User: A tryptophan on a target helix, with leucines just beyond it, marks this site on a GST N-terminal domain-containing protein from Thermofilaceae. The binder is a nanobody.

Target sequence: MFKRNGAVGILFVDGGEESKRLLTKFSVSKLLEKLKVVDVSKNGLRGWLLLEYGTTEVPLLVTEDAVLSDPKSIEEYVEKLRKQ

Starting nanobody: QVQLVESGGGLVQAGGSLRLSCAASGFTFSNYHMAWFRRAPGKEREFVAAISASGGSTYYADSVKGRFTISRDHAKNTVSLQMNSLRPEDTAVYYCAARDVSAPRSAFPGDLIYWGQGTRVTVSA

The predicted pose of the binder on its target:
Amino acid sequence: MFKRNGAVGILFVDGGEESKRLLTKFSVSKLLEKLKVVDVSKNGLRGWLLLEYGTTEVPLLVTEDAVLSDPKSIEEYVEKLRKQ
Amino acid sequence: QVQLVESGGGLVQAGGSLRLSCAASGFTFSNYHMAWFRRAPGKEREFVAAISASGGSTYYADSVKGRFTISRDHAKNTVSLQMNSLRPEDTAVYYCAARDVSAPRSAFPGDLIYWGQGTRVTVSA
């Protein structure tokens, strides 16, 4: 289902304002290419989020070592990738 | 050992109702998010409904919203799916699924989901 191809995590998004804000911010800073982006507003994927992570809320960042549901925490994590 | 056993399937006419149950054993039930999926003949498995471990959050596929209700009973270690206003397109094998909230957050989502064997629902026109 989920496979890491050079990405450091999966960013689950929808059409909401916070999702759009983060996508724009990460795209402008060229950090979005380090992530796999999955739109859960399609294909019933939000139900899979509830089963897998206990939440339907997005934006949601899932990495090998963390599940981040707070937009500020997501921003902080992704900004650290800039210094690599 | 984790075991999930579905029951309550059968033949029902369109417009009718069925209640599916999934009995869970071999684990601390309150530590699991639970869901129902279904697979119709010739189709891929699709999500139906989910309920969080606490029972505080639920989510339904658009195709069943307003007709199906997921619930859990912590005293009996069961999750149920009340299916009302059934349609022929609801015909499928229904599977119970469970995910341990304490399990590692690995890079491979879905690896730690337990599945039941399924119960068949047939809705006749």

How do they meet?

Expert: All structures and binding effects here are computed predictions, not laboratory measurements. Numbering is sequential along each chain, not by an antibody scheme.

The target's W48 and L51 lie against binder F37 and I113, with binder H33, A35 and R99 also surrounding L51. R99 forms a salt bridge with target E52, and binder Y59 covers target R46 and G47. Each variant is compared with the parent sequence, the best design so far.

User: What does N31D in CDR1 do?

Expert: It ranks about level with the parent sequence and is not kept. Neither asparagine nor aspartate keeps contact with the target, so the added charge probably has little to act on.

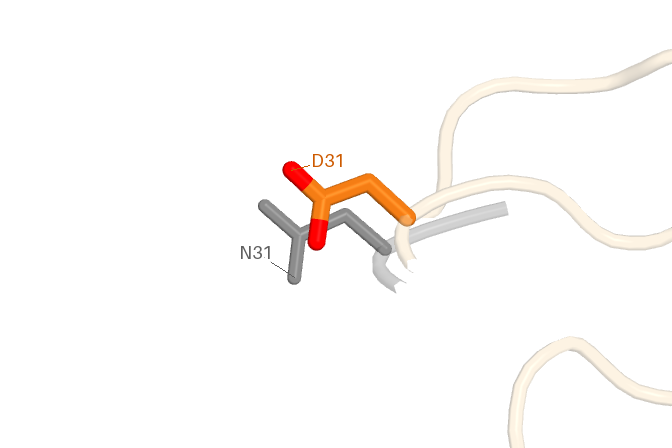
N31D is shown with the old side chain gray and the new one orange; target residues, blue in other close-ups, are too distant to draw. The close-ups each come from a single predicted structure, whose polar contacts are dashed; the text goes by what most predictions agree on, which may be fewer bonds.

User: And A98W in CDR3?

Expert: Predicted binding is essentially unchanged, so alanine stays. Both residues only graze target L51, suggesting that the large ring adds little useful buried surface.

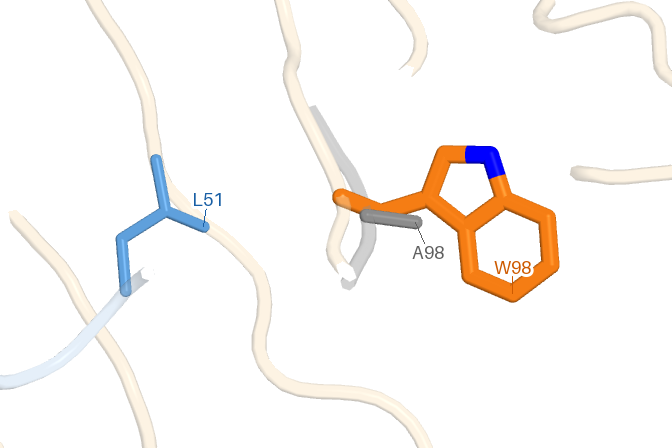
A98W is shown beside target L51.

User: What about A50K in CDR2?

Expert: It is predicted to weaken binding greatly. The alanine rests against target L50, whereas the lysine variant cannot be placed reliably. A long, charged side chain probably fits poorly so close to a hydrophobic helix face.

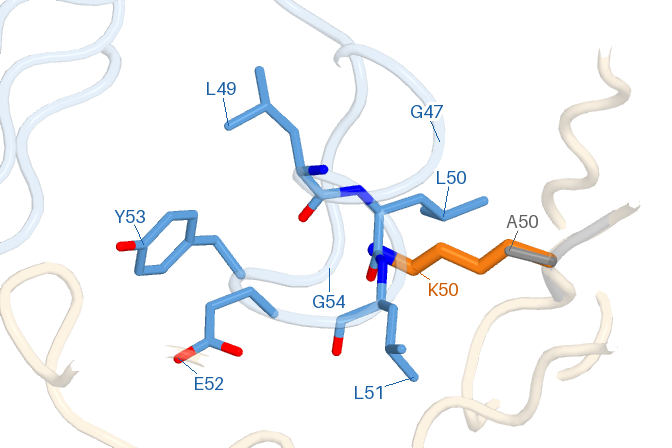
A50K is shown with target G47, L50 and L51.

User: How does H33V in CDR1 fare?

Expert: It ranks higher and becomes the parent sequence. Histidine touches target L51 and G54 and hydrogen-bonds to the G54 backbone. Valine gives up that bond and meets both L50 and L51, whose hydrocarbon surfaces plausibly suit it better.

The nanobody also shifts: its F47 reaches target W48, its Y60 makes a backbone hydrogen bond with target G44, and its A50 moves from target L50 to G47. The benefit may partly reflect this reseating.

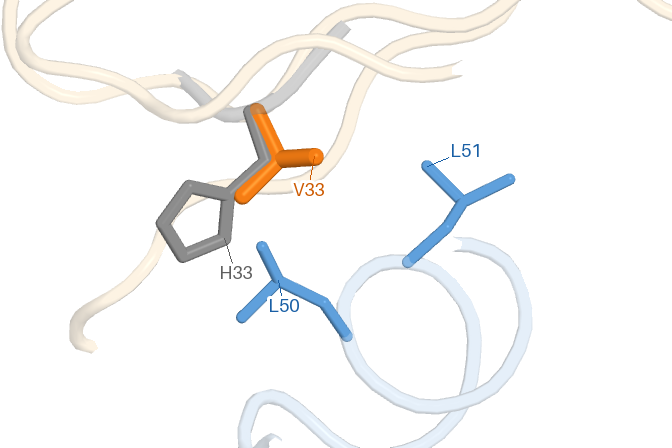
H33V is shown with target L50 and L51.

User: What happens with Y59T in CDR2?

Expert: This variant scores far below the parent sequence. Tyrosine lies across target R46 and G47, and with threonine no dependable binding arrangement emerges. Glycine leaves the helix backbone exposed, and a broad ring may cover it in a way threonine cannot.

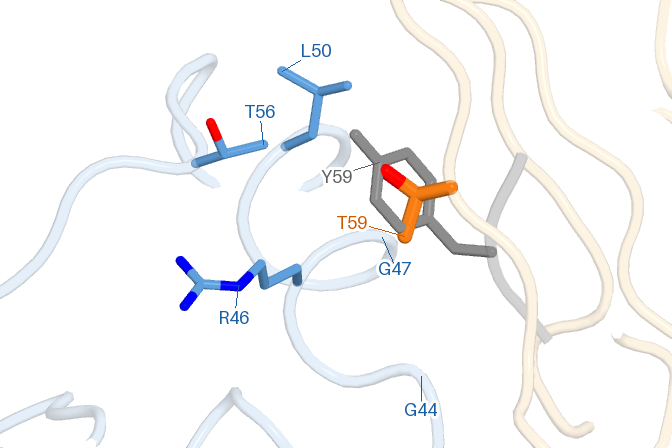
Y59T is shown with target R46, G47 and T56.

User: Suppose R99H and A107K are combined in CDR3?

Expert: The pair is expected to make a much weaker binder. In the current parent sequence, R99 contacts target L51, Y53 and G54 and hydrogen-bonds to the E52 backbone, while binder A107 touches target D65 and A66. The variant's placement is uncertain, and the two effects cannot be separated here.

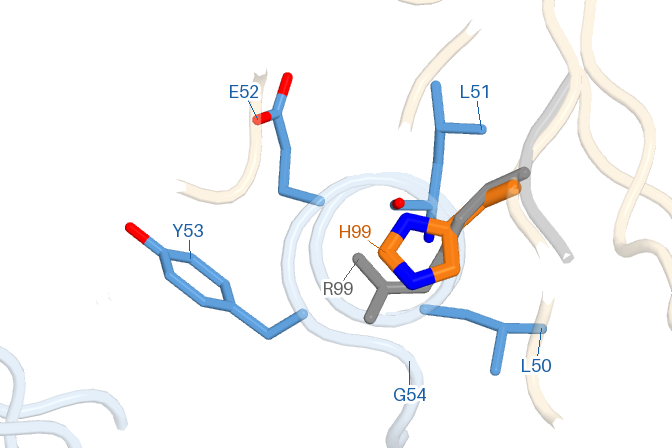
R99H is shown with target L51, E52, Y53 and G54.

User: And R99F with A107K?

Expert: That ranks far lower too, with no trustworthy complex to inspect. Phenylalanine offers hydrophobic surface but cannot donate arginine's hydrogen bond, though the lysine could also be responsible.

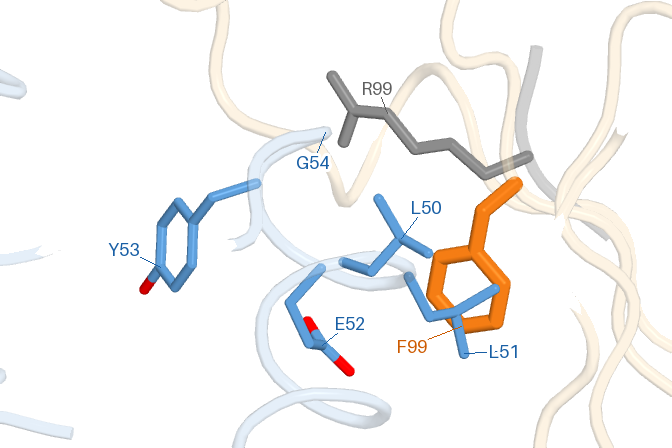
R99F is shown with target residues L50 through G54.

User: What does R99F do alone?

Expert: It is predicted to weaken binding sharply, again leaving the docking unresolved. This substitution is therefore damaging without A107K, whose own effect remains unknown. Arginine probably suits this helix end because it can reach a backbone carbonyl while its stem lies along neighbouring residues.

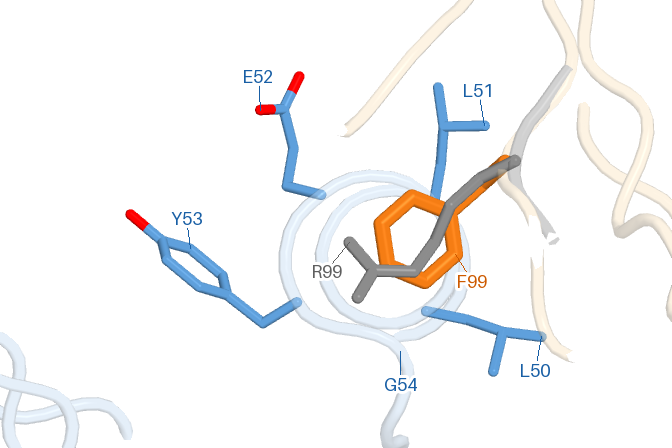
R99F is shown near target L51, E52 and G54.

User: How about Y59D?

Expert: It scores far below the parent sequence and has no convincing position on the target. Aspartate might seem a partner for target R46, but its charge apparently cannot replace the ring's coverage of R46 and G47.

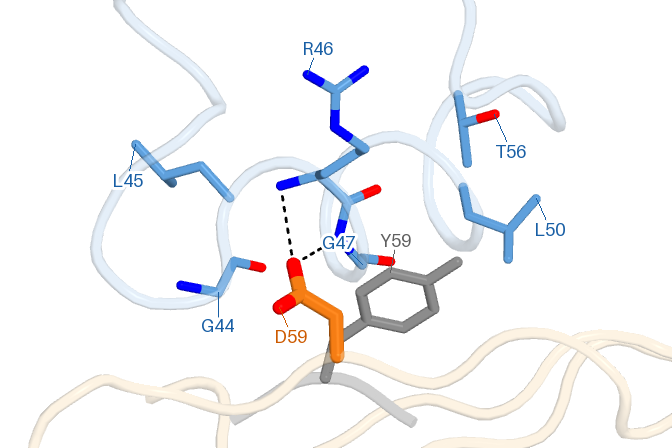
Y59D is shown with target G44, R46 and G47.

User: And the opposite charge, Y59R?

Expert: A much weaker binder is expected. The arginine touches target R46 and T56, leaving G47 and bringing two positive charges together. Binder V33 and A35 also lose target L51, and binder F47 loses W48. Repulsion may contribute, but since neutral and acidic replacements also fare badly, the missing tyrosine is the likelier common cause.

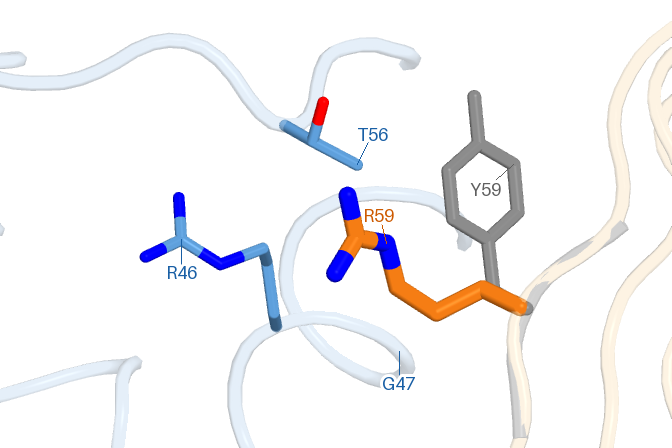
Y59R is shown with target R46, G47 and T56.

User: What about R99K with S106T in CDR3?

Expert: The variant ranks far lower. Lysine still meets target L51 and bonds to the E52 backbone, but lacks arginine's contacts with Y53 and G54. Binder residue 106 only brushes target Y53 and V67 either way. Arginine's broad, flat tip may matter beyond its charge, although neither substitution is isolated.

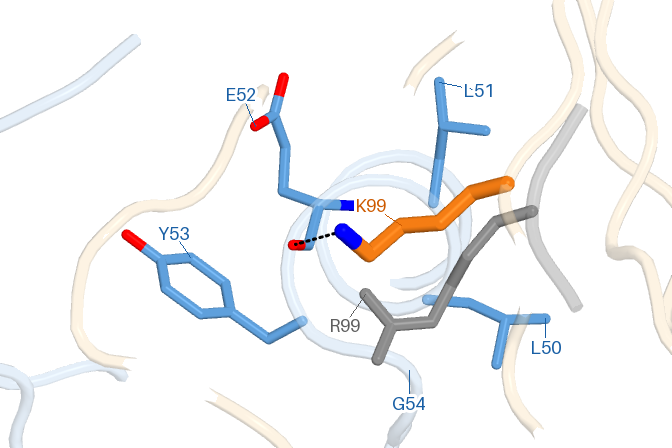
R99K is shown with target L51, E52, Y53 and G54.

User: What if Y59T and R99F come together?

Expert: They are predicted to weaken binding greatly. The nanobody shifts, with T59 touching target R46 and hydrogen-bonding to T56, and F99 lying against target L50 and L51. Meanwhile binder V33 loses both leucines and A35 loses L51. The new contacts apparently do not repay those surrendered.

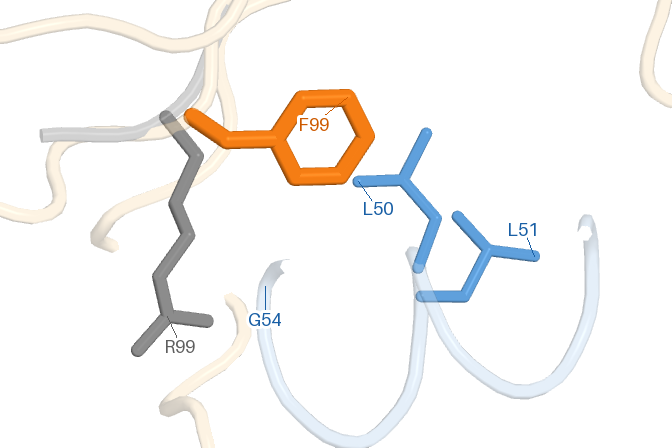
R99F is shown with target L50, L51 and G54.

User: And R99M with S106V?

Expert: This pair scores far below the parent sequence, and its binding geometry is unreliable. Methionine is long but lacks arginine's hydrogen-bond donors. That may explain the result, though valine replacing the serine near target Y53 and V67 could contribute.

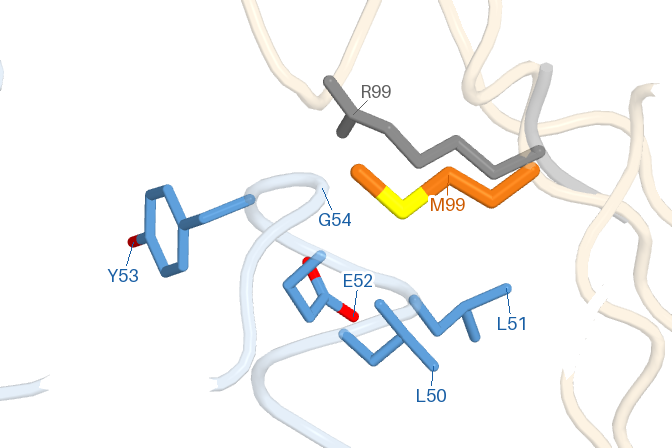
R99M is shown with target residues L50 through G54.

User: What do V101A and A107P do in CDR3?

Expert: They are predicted to strengthen binding, and both join H33V in the parent sequence. Proline keeps alanine's contacts with target D65 and A66 and adds E64 and V67. Binder residue 101, previously without a steady contact, now skims target G54. Proline may fill space and stiffen the loop, but the gain belongs to the pair.

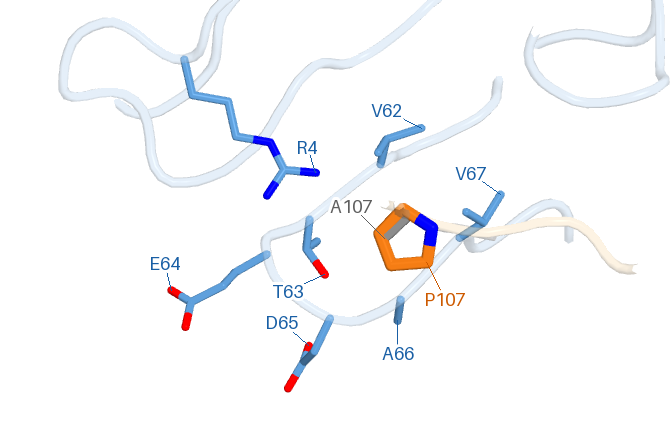
A107P is shown with target E64, D65, A66 and V67.

User: How does R99E fare on that background?

Expert: It ranks far lower. Here arginine hydrogen-bonds to the backbones of both target L51 and E52, while the glutamate variant finds no credible placement. A carboxylate cannot donate those bonds and may be repelled by E52.

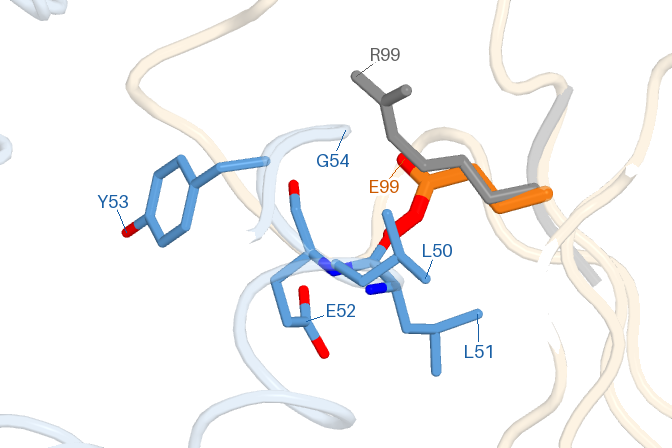
R99E is shown with target L51, E52 and Y53.

User: What about P107A with P109G in CDR3?

Expert: The variant is expected to be a weaker binder. Alanine retains target D65 and A66 but loses E64 and V67. Binder P109 sits against target E52 and Y53, which glycine hardly reaches. Although binder G110 gains a backbone hydrogen bond to E52, removing both rings probably costs contact surface and rigidity. Both prolines stay.

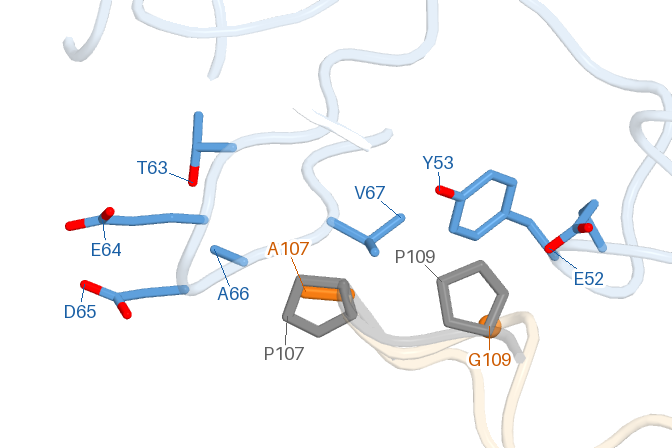
P107A and P109G are shown with target E52, Y53 and T63 through V67.

User: And R105M in CDR3?

Expert: It scores above the parent sequence and is kept. Both side chains touch target T55 and V67, and methionine loses a hydrogen bond to S69. The contacts alone do not explain the gain; perhaps an uncharged chain is easier to bury beside valine.

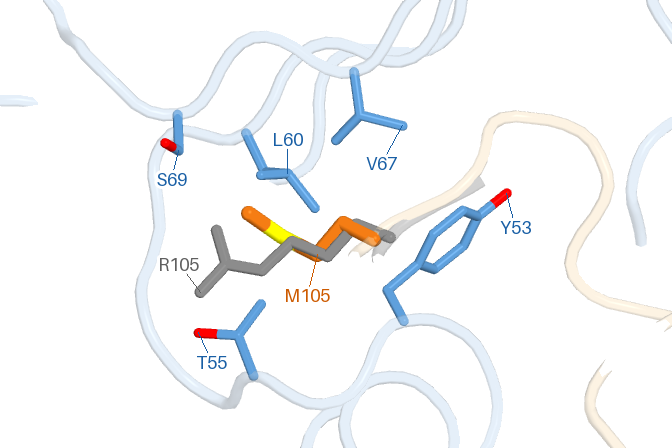
R105M is shown with target T55, V67 and S69.

User: Which design is best overall, and what does this target want?

Expert: The design carrying H33V, V101A, R105M and A107P ranks far higher than the start, with a confidently predicted interface.

Final sequence: QVQLVESGGGLVQAGGSLRLSCAASGFTFSNYVMAWFRRAPGKEREFVAAISASGGSTYYADSVKGRFTISRDHAKNTVSLQMNSLRPEDTAVYYCAARDASAPMSPFPGDLIYWGQGTRVTVSA

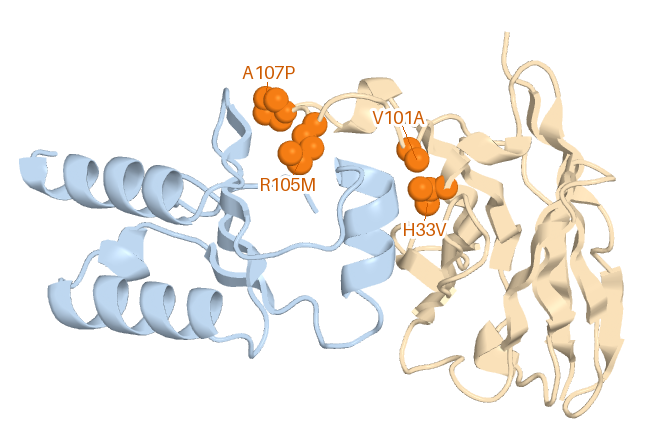
The final complex is shown with the target pale blue, the binder pale orange and the changed side chains as orange spheres.

The predictions favor a hydrophobic cradle for the target's G47, W48, L50 and L51, built from small binder residues at V33, A35 and A50 and the framework rings F37 and F47. Beside it, they favor tyrosine at binder position 59, over target R46 and G47, and arginine at 99, bonding to the backbone of target L51 and E52.

Further along CDR3, they favor methionine at 105 against target T55 and V67, and prolines at 107 and 109 against target D65 through V67 and E52 and Y53, respectively. Support for the prolines, and for alanine at 101, comes only from paired substitutions.

They argue against lysine at binder position 50, replacing Y59 or R99, or removing both prolines, and they show no benefit from added charge at 31 or bulk at 98.